A phenylalanine on a loop, with a methionine and a pair of arginines just before it in the chain, was the most distinctive residue of the site. It belonged to the target, a TfoX N-terminal domain-containing protein from Acidihalobacter, and the binder was a nanobody. All structures and binding effects here were computed, not measured, and may be mistaken.

Target sequence: MAKPHPDSEFVAYVLELMQPLGPVRARRMFGGHGLFLDDRMFALIVHGTLYLKTDDQNRKAFERHGLPPFSYTARNRVVSIAYHQAPEDSLEDADAMRAWAQSARAASLRAAR

Starting nanobody: EVQLVESGGGLVQPGGSLRLSCAASGSTSRTIGKAWYRQAPGKGRELVAGISSSGSTEYADSVKGRFTISRDNAKNTLYLQMNSLRPEDTAVYYCAFLLVSRRTGDLELYWGQGTLVTVSS

Predicted starting complex, target first:
């Protein structure tokens, strides 16, 4: 019997807020959880923080709100990935979550070759 | 593009050992994590063990002390040493690599086809 991940309650809460998008599934991944629709990742949760997928079309909205990308250190360099921190409003309001998460879903669909 | 091929699965008695290998080919320079997952009949795919680019490891509680993840970066190979195997370890084991795309910054999760491990007397 595996112990619950420290983020388990937060993951469940986020999935509840995202129900209007469809059957979002969380998969435990090294370092956190990936959130998937139709087997495509569009969000991730790391250390209690939700990050949403971005691309050239939606990144400016995140940047205007001061929402930084997820970053990690490799070989003494900071590397950023195309996932930006979700705004606090999205965690408090289901309509806000739907709008921001739909933006991330659209980015994930555009990345589908 | 990355391709992953698992090997080393098979039938083993309880208490036995197996060593799984995952050979990776293609561009793996931006890998941030490597892991083994497993999927038992009728269940979802679960994380078994992971190793980060810095070498930090993580294990599911059910396998701690029995399984060891390791890697050989020169051979581009990931390993899972499984000792003290139990019937509940029976599953298809999948190798997974998590990479950051150089072009887009996307996270790309690559999977192998899986290798079956059956623990039965």
């Amino acid at each position: 019997m595996a112990k619950p991940h420290p983020d388990s309650e937060f993951v469940a809460y986020v999935l509840e807020l995202m129900q209007p998008l469809g059957p979002v599934r969380a998969r435990r991944m090294f370092g956190g959880h990936g959130l998937f629709l139709d087997d495509r990742m569009f969000a991730l949760i790391v250390h209690g923080t939700l990050y949403l997928k971005t691309d050239d079309q939606n990144r400016k909205a995140f940047e205007r709100h001061g929402l930084p990308p997820f970053s990690y250190t490799a070989r003494n360099r900071v590397v950023s990935i195309a996932y930006h921190q979700a705004p606090e409003d999205s965690l408090e309001d289901a309509d806000a979550m739907r709008a921001w998460a739909q933006s991330a879903r659209a980015a994930s669909l555009r990345a589908a070759r | 593009e990355v391709q992953l091929v698992e090997s080393g699965g098979g039938l083993v008695q309880p208490g036995g050992s197996l060593r799984l290998s995952c050979a990776a080919s293609g561009s793996t320079s931006r890998t941030i994590g490597k892991a083994w997952y497993r999927q038992a009949p009728g269940k979802g795919r679960e994380l078994v063990a992971g190793i980060s680019s810095s070498g930090s490891t993580e294990y599911a509680d059910s396998v701690k002390g029995r399984f060891t993840i390791s890697r050989d970066n020169a051979k581009n190979t990931l390993y899972l040493q499984m000792n003290s195997l139990r019937p509940e370890d029976t599953a298809v084991y999948y190798c997974a690599f998590l990479l950051v795309s150089r072009r887009t910054g996307d996270l790309e999760l690559y999977w192998g086809q899986g290798t079956l491990v059956t623990v039965s007397s």

Numbering ran sequentially along each chain, not by an antibody scheme. At the start, binder S52 and E58 lay against that phenylalanine, target F30, while binder L107 in CDR3 sat among target M41, L44, I81 and Y83. Each mutant was built on the best design so far, the incumbent, and compared with it.

## Mutant 1

G50->L + E58->L came out far behind in the prediction. In CDR2, G50 had grazed target F30, and E58 had rested on that ring while forming a salt bridge with target R28. The mutant gave no reliable pose. Lost charge pairing or crowding at position 50 could have been responsible, and neither substitution was kept.

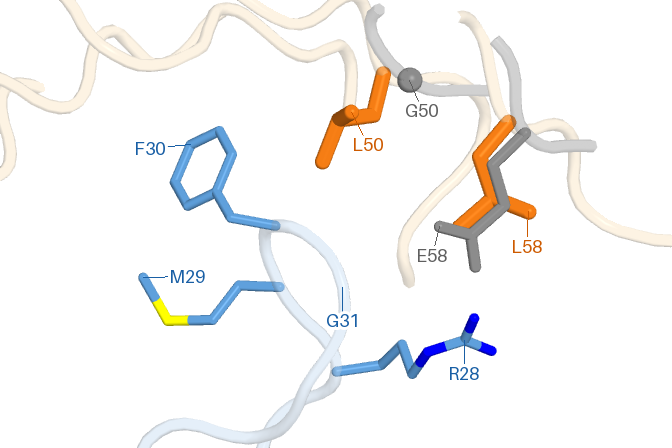
G50->L + E58->L near target R28, M29, F30 and G31, with old side chains gray, new ones orange and target residues blue. These views use one predicted model apiece and draw its polar contacts as dashes; the description keeps to bonds found in a majority of the models.

## Mutant 2

With L98->I + D106->E, predicted affinity fell. In CDR3, L98 had contacted target M29 and D106 had paired with target K53. Both substitutions preserved chemical class while altering branching or reach, but without a dependable model of the complex the cause remained open. The starting design stayed.

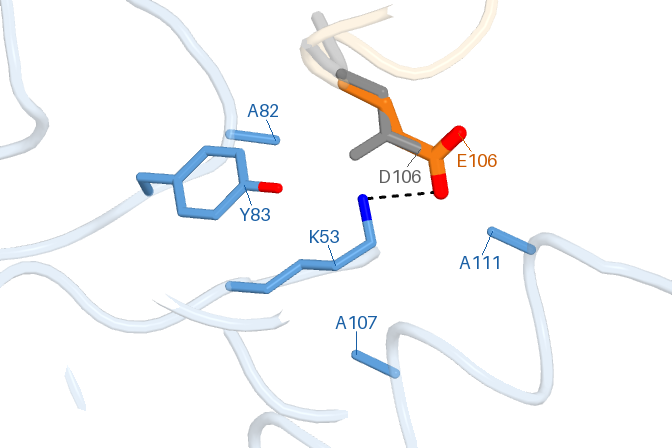
D106->E beside target K53, A82 and Y83.

## Mutant 3

I32->V + S52->N left predicted affinity about level and was not adopted. The smaller valine in CDR1 still reached target Y72, as isoleucine had. Asparagine gave up the serine's contact with target F30, and binder W111 left target R27, suggesting that neither contact contributed much at this stage.

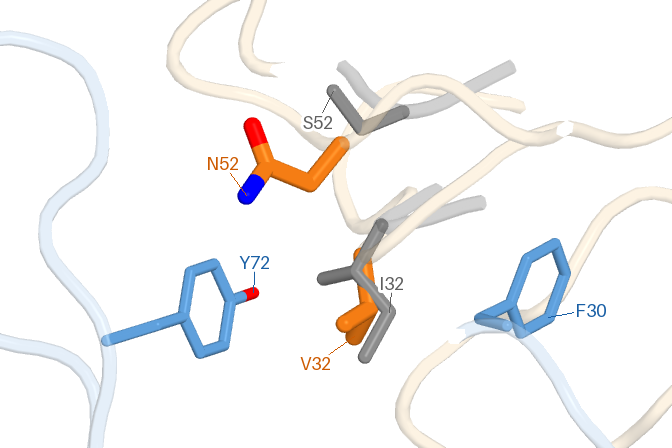
I32->V + S52->N with target F30 and Y72.

## Mutant 4

The calculation strongly disfavored G50->L + L107->E, and the pair was dropped. The binder could not be placed with confidence. A carboxylate would plausibly be costly in the largely nonpolar patch of target M41, L44, I81 and Y83 that had held L107. However, leucine at binder position 50 had also been in mutant 1, so the blame could not be assigned.

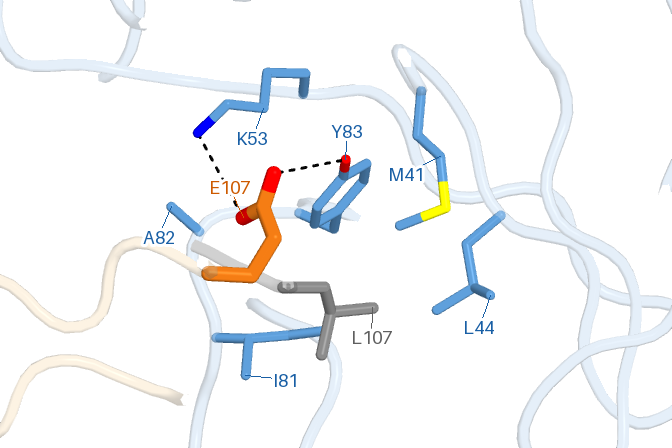
L107->E among target M41, L44, I81 and Y83.

## Mutant 5

The predicted effect of S56->G was neutral. This CDR2 serine had only brushed target F30, and glycine made no lasting contact, so there was apparently little to lose. Binder W111 again parted from target R27. The incumbent was unchanged.

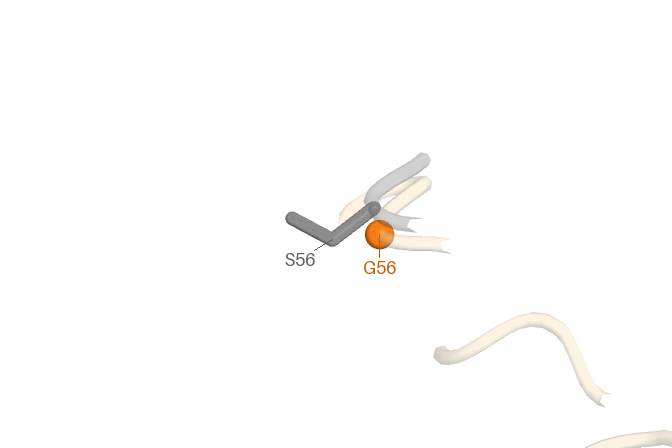
S56->G, with no target residue near enough to draw.

## Mutant 6

E58->D came out about even in the prediction. Aspartate retained both the salt bridge to target R28 and the contact with target F30, which suggested that an acid of either length could serve here. Glutamate was kept.

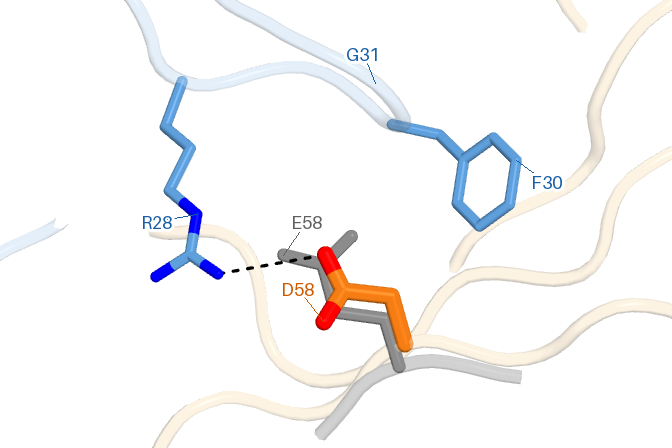
E58->D beside target R28, F30 and G31.

## Mutant 7

Predicted affinity held steady with S52->F + D106->N, and neither was carried forward. Phenylalanine lay against target F30 as serine had. Asparagine replaced the salt bridge to target K53 with a hydrogen bond and close packing. The charge at binder position 106 therefore seemed dispensable, unless the substitutions had offset each other.

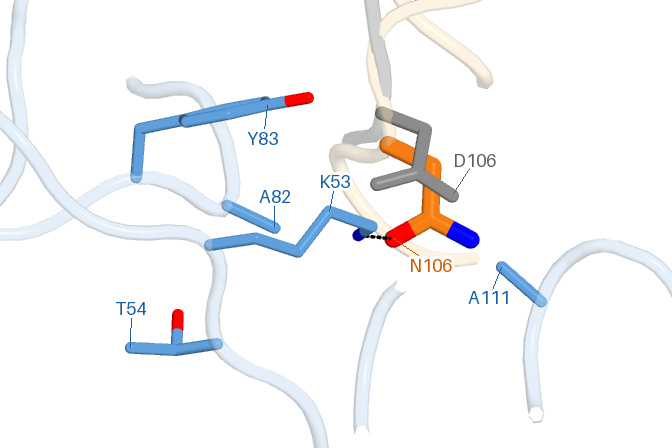
D106->N near target K53, T54 and Y83.

## Mutant 8

With I32->R + G33->W, predicted affinity rose sharply, and this mutant became the incumbent. In CDR1, arginine preserved the contact with target Y72, while tryptophan reached target M29 and F30 from a position that had made no stable contact. The binder shifted: its L109 met target F36, its E58 left target F30, and its L98 left target M29. A broad indole covering nonpolar loop side chains was a plausible source of the gain, although this pair alone could not establish that.

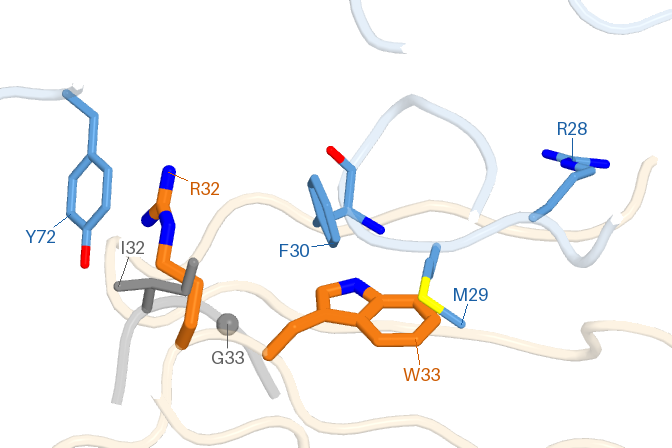
I32->R + G33->W with target R28, M29, F30 and Y72.

## Mutant 9

S54->D + E108->Y came out ahead in the prediction, and both were carried forward. Binder position 54 in CDR2 made no persistent contact before or after. In CDR3, tyrosine just reached target R113, whereas glutamate had had no regular partner. These sparse contacts did not explain the improvement.

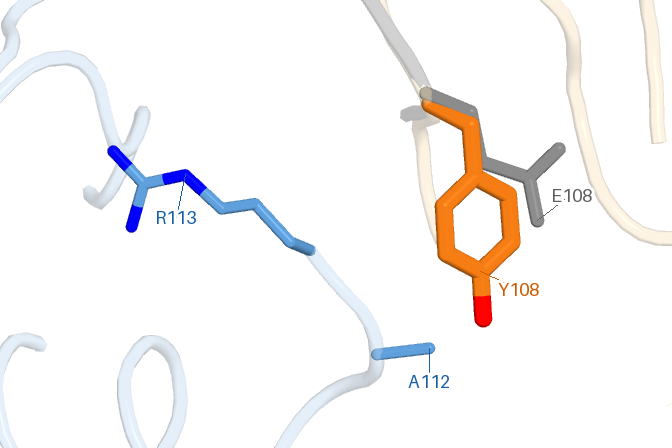
E108->Y near target A112 and R113.

## Mutant 10

G105->K had a negative predicted effect and was discarded. The CDR3 glycine had hydrogen bonded to target A82, backbone to backbone; lysine lost that bond and only skimmed target K53. As the pose moved, binder D106 switched from target K53 to R40, and binder R32 and V100 lost target Y72 and I81, respectively. New contacts with target F36 and A111 evidently did not compensate. Glycine's small size or flexibility may have suited this stretch of loop.

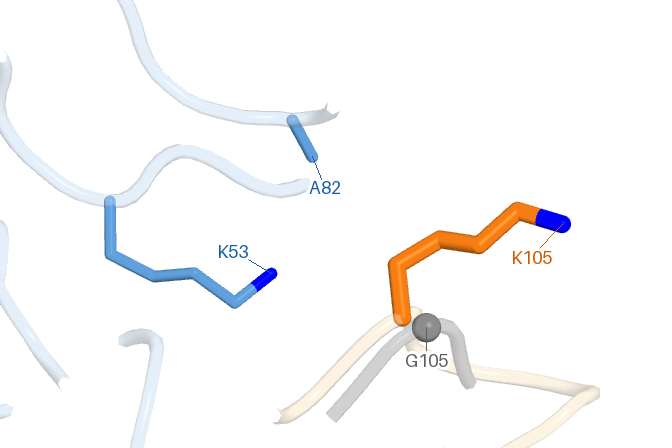
G105->K near target K53 and A82, with the old binder laid onto the new pose.

## Mutant 11

The calculation was indifferent to R32->T. Arginine had leaned on target F30 and Y72; threonine kept the former contact and hydrogen bonded to the latter. Together with the earlier valine, this suggested a tolerant CDR1 position with no need for a positive charge. Arginine stayed.

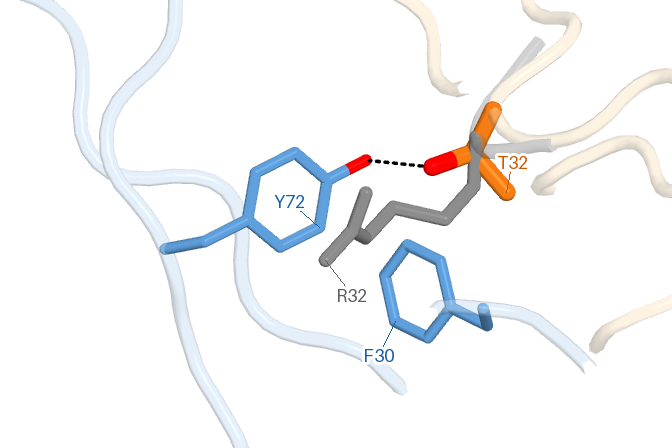
R32->T with target F30 and Y72.

## Mutant 12

Predicted affinity decreased steeply for S52->Y + G105->R, so the incumbent stood. Tyrosine made fuller contact with target F30 than serine had and bonded to the backbone of target G31. Arginine kept the backbone bond to target A82 and lay along target I81. However, binder E58 lost its links to target R28 and G31, and binder L107 lost target L44. Tyrosine may have displaced E58, or a long cation at position 105 may again have been costly; the pair did not separate these possibilities.

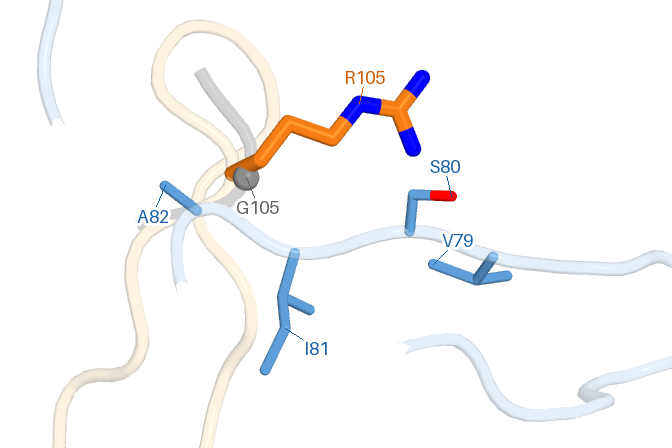
G105->R alongside target V79, S80, I81 and A82.

## Mutant 13

S52->L was favored by the calculation and joined the incumbent. Leucine turned serine's glancing contact with target F30 into real packing. Elsewhere, binder L109 gained target M29 and binder L107 lost target L44. A medium aliphatic side chain seemed to fit beside the ring. Contact alone was probably not enough, since phenylalanine and tyrosine had also reached it without a gain, though each came with another substitution.

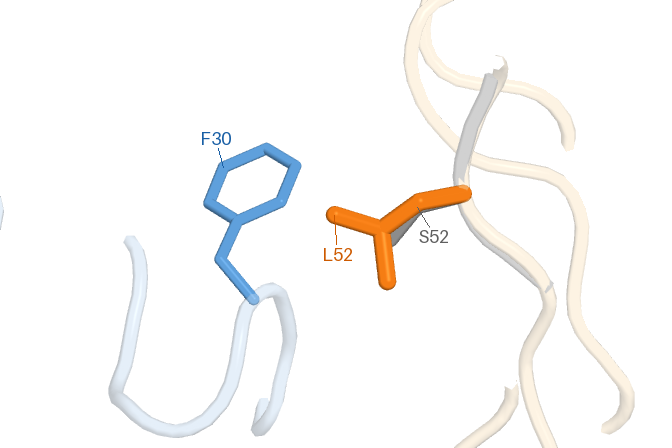
S52->L beside target F30, with the old binder superimposed on the new pose.

## Mutant 14

Y108->F + L109->V fell far behind in the prediction and was set aside. In the incumbent, Y108 now rested on target D39 and R40, while L109 touched target M29 and F36 and shared a backbone hydrogen bond with D39. Phenylalanine merely grazed target A112 and R113, and valine held no contact. The shorter, beta-branched valine may have loosened this part of CDR3, although the missing tyrosine hydroxyl could also have mattered.

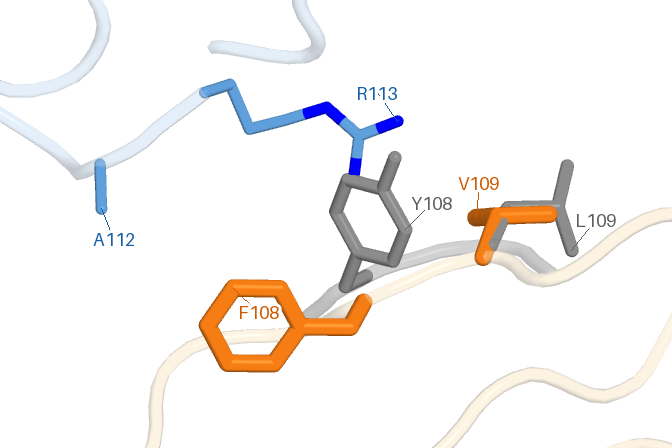
Y108->F + L109->V with target A112 and R113, the old binder overlaid on the new pose.

## Mutant 15

The predicted effect of W33->G was strongly negative. Tryptophan had covered target M29 and F30, whereas glycine scarcely reached F30. The binder moved and its L109 lost target F36; fresh contacts with target G31, F70 and Y72 did not make up the difference. This reversal isolated the tryptophan, supporting the inference that it had driven the gain in mutant 8. It was retained.

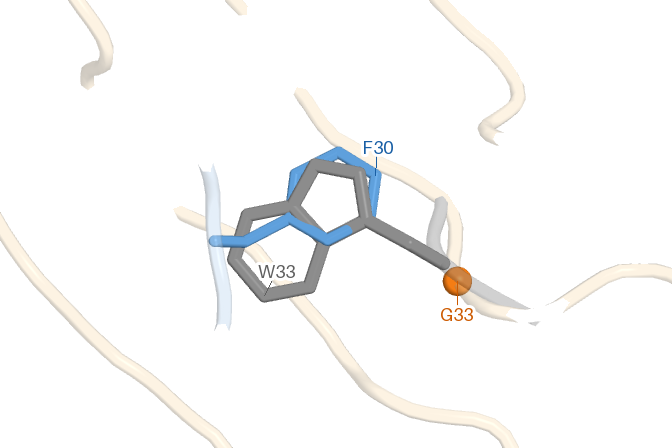
W33->G beside target F30, with the old binder laid onto the new pose.

## Mutant 16

T104->V + Y108->K made no clear difference to predicted affinity and was not taken up. Valine lost threonine's packing and hydrogen bond with target A111. Lysine stayed against target R40, bringing like charges together, and binder L107 lost target Y83. These apparent costs may have been balanced as binder R102 and R103 met target A112 and A111, and the backbone of binder G105 bonded to target K53.

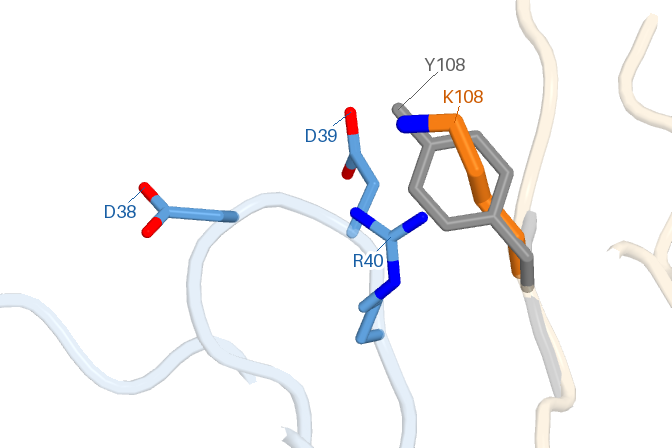
Y108->K near target D38, D39 and R40.

## Mutant 17

L98->M + L107->F was heavily disfavored by the calculation, and both leucines stayed. Methionine kept target F30 but lost F36. Phenylalanine still touched target M41 and Y83 and added I81, yet lacked leucine's backbone hydrogen bond to M41. Binder L109 also lost target M29. Both replacements were hydrophobic, so a poorer fit in shape was the likely problem, though neither was tested alone.

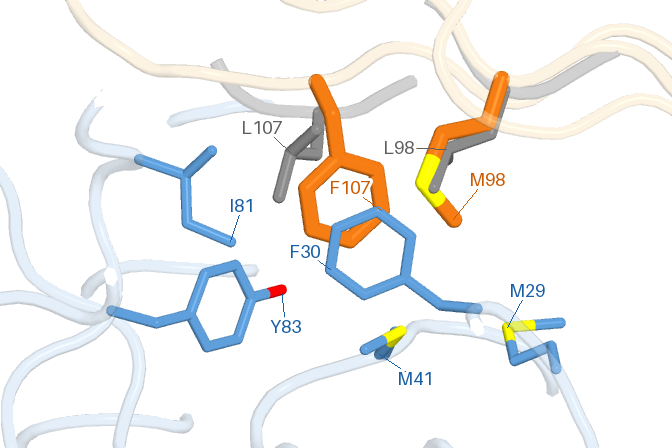
L98->M + L107->F with target M29, F30, M41, I81 and Y83, the old binder superimposed on the new pose.

## The final design

Mutant 13 was the best overall and came out far ahead of the start in the prediction, with a confidently modelled interface. It carried I32->R + G33->W + S52->L + S54->D + E108->Y.

Final nanobody: EVQLVESGGGLVQPGGSLRLSCAASGSTSRTRWKAWYRQAPGKGRELVAGILSDGSTEYADSVKGRFTISRDNAKNTLYLQMNSLRPEDTAVYYCAFLLVSRRTGDLYLYWGQGTLVTVSS

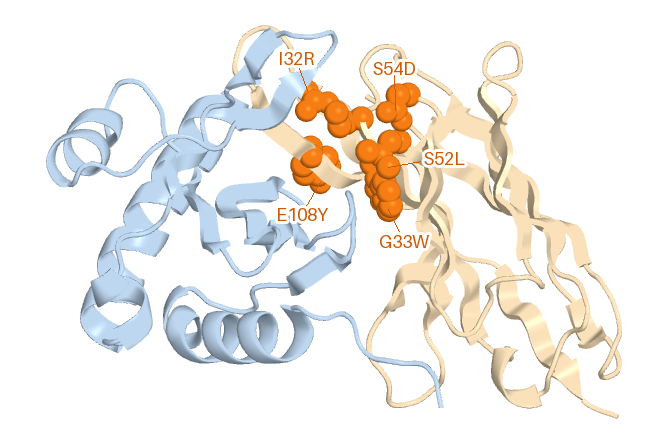
The whole final complex, with the target pale blue, the binder pale orange and side chains that differ from the start as orange spheres.

The predictions favored nonpolar cover over target M29, F30 and F36. The firmest evidence was for tryptophan at binder position 33, followed by leucine at 52, with binder L98 and L109 completing the patch. Binder L107 packed against target M41 and Y83, and the backbones of L107 and L109 bonded to target M41 and D39. Around this core, an acid at binder position 58 paired with target R28, and binder D106 ended up paired with target R40. Binder positions 32 and 56 appeared tolerant.

The calculations argued against stripping the side chain from binder position 33 or replacing G105 with a long cation. On the weaker evidence of paired substitutions, they also disfavored leucine at 50, loss of the acid at 58, tyrosine at 52, a charge at 107, and reshaping the leucines at 98, 107 and 109, even with other hydrophobic residues.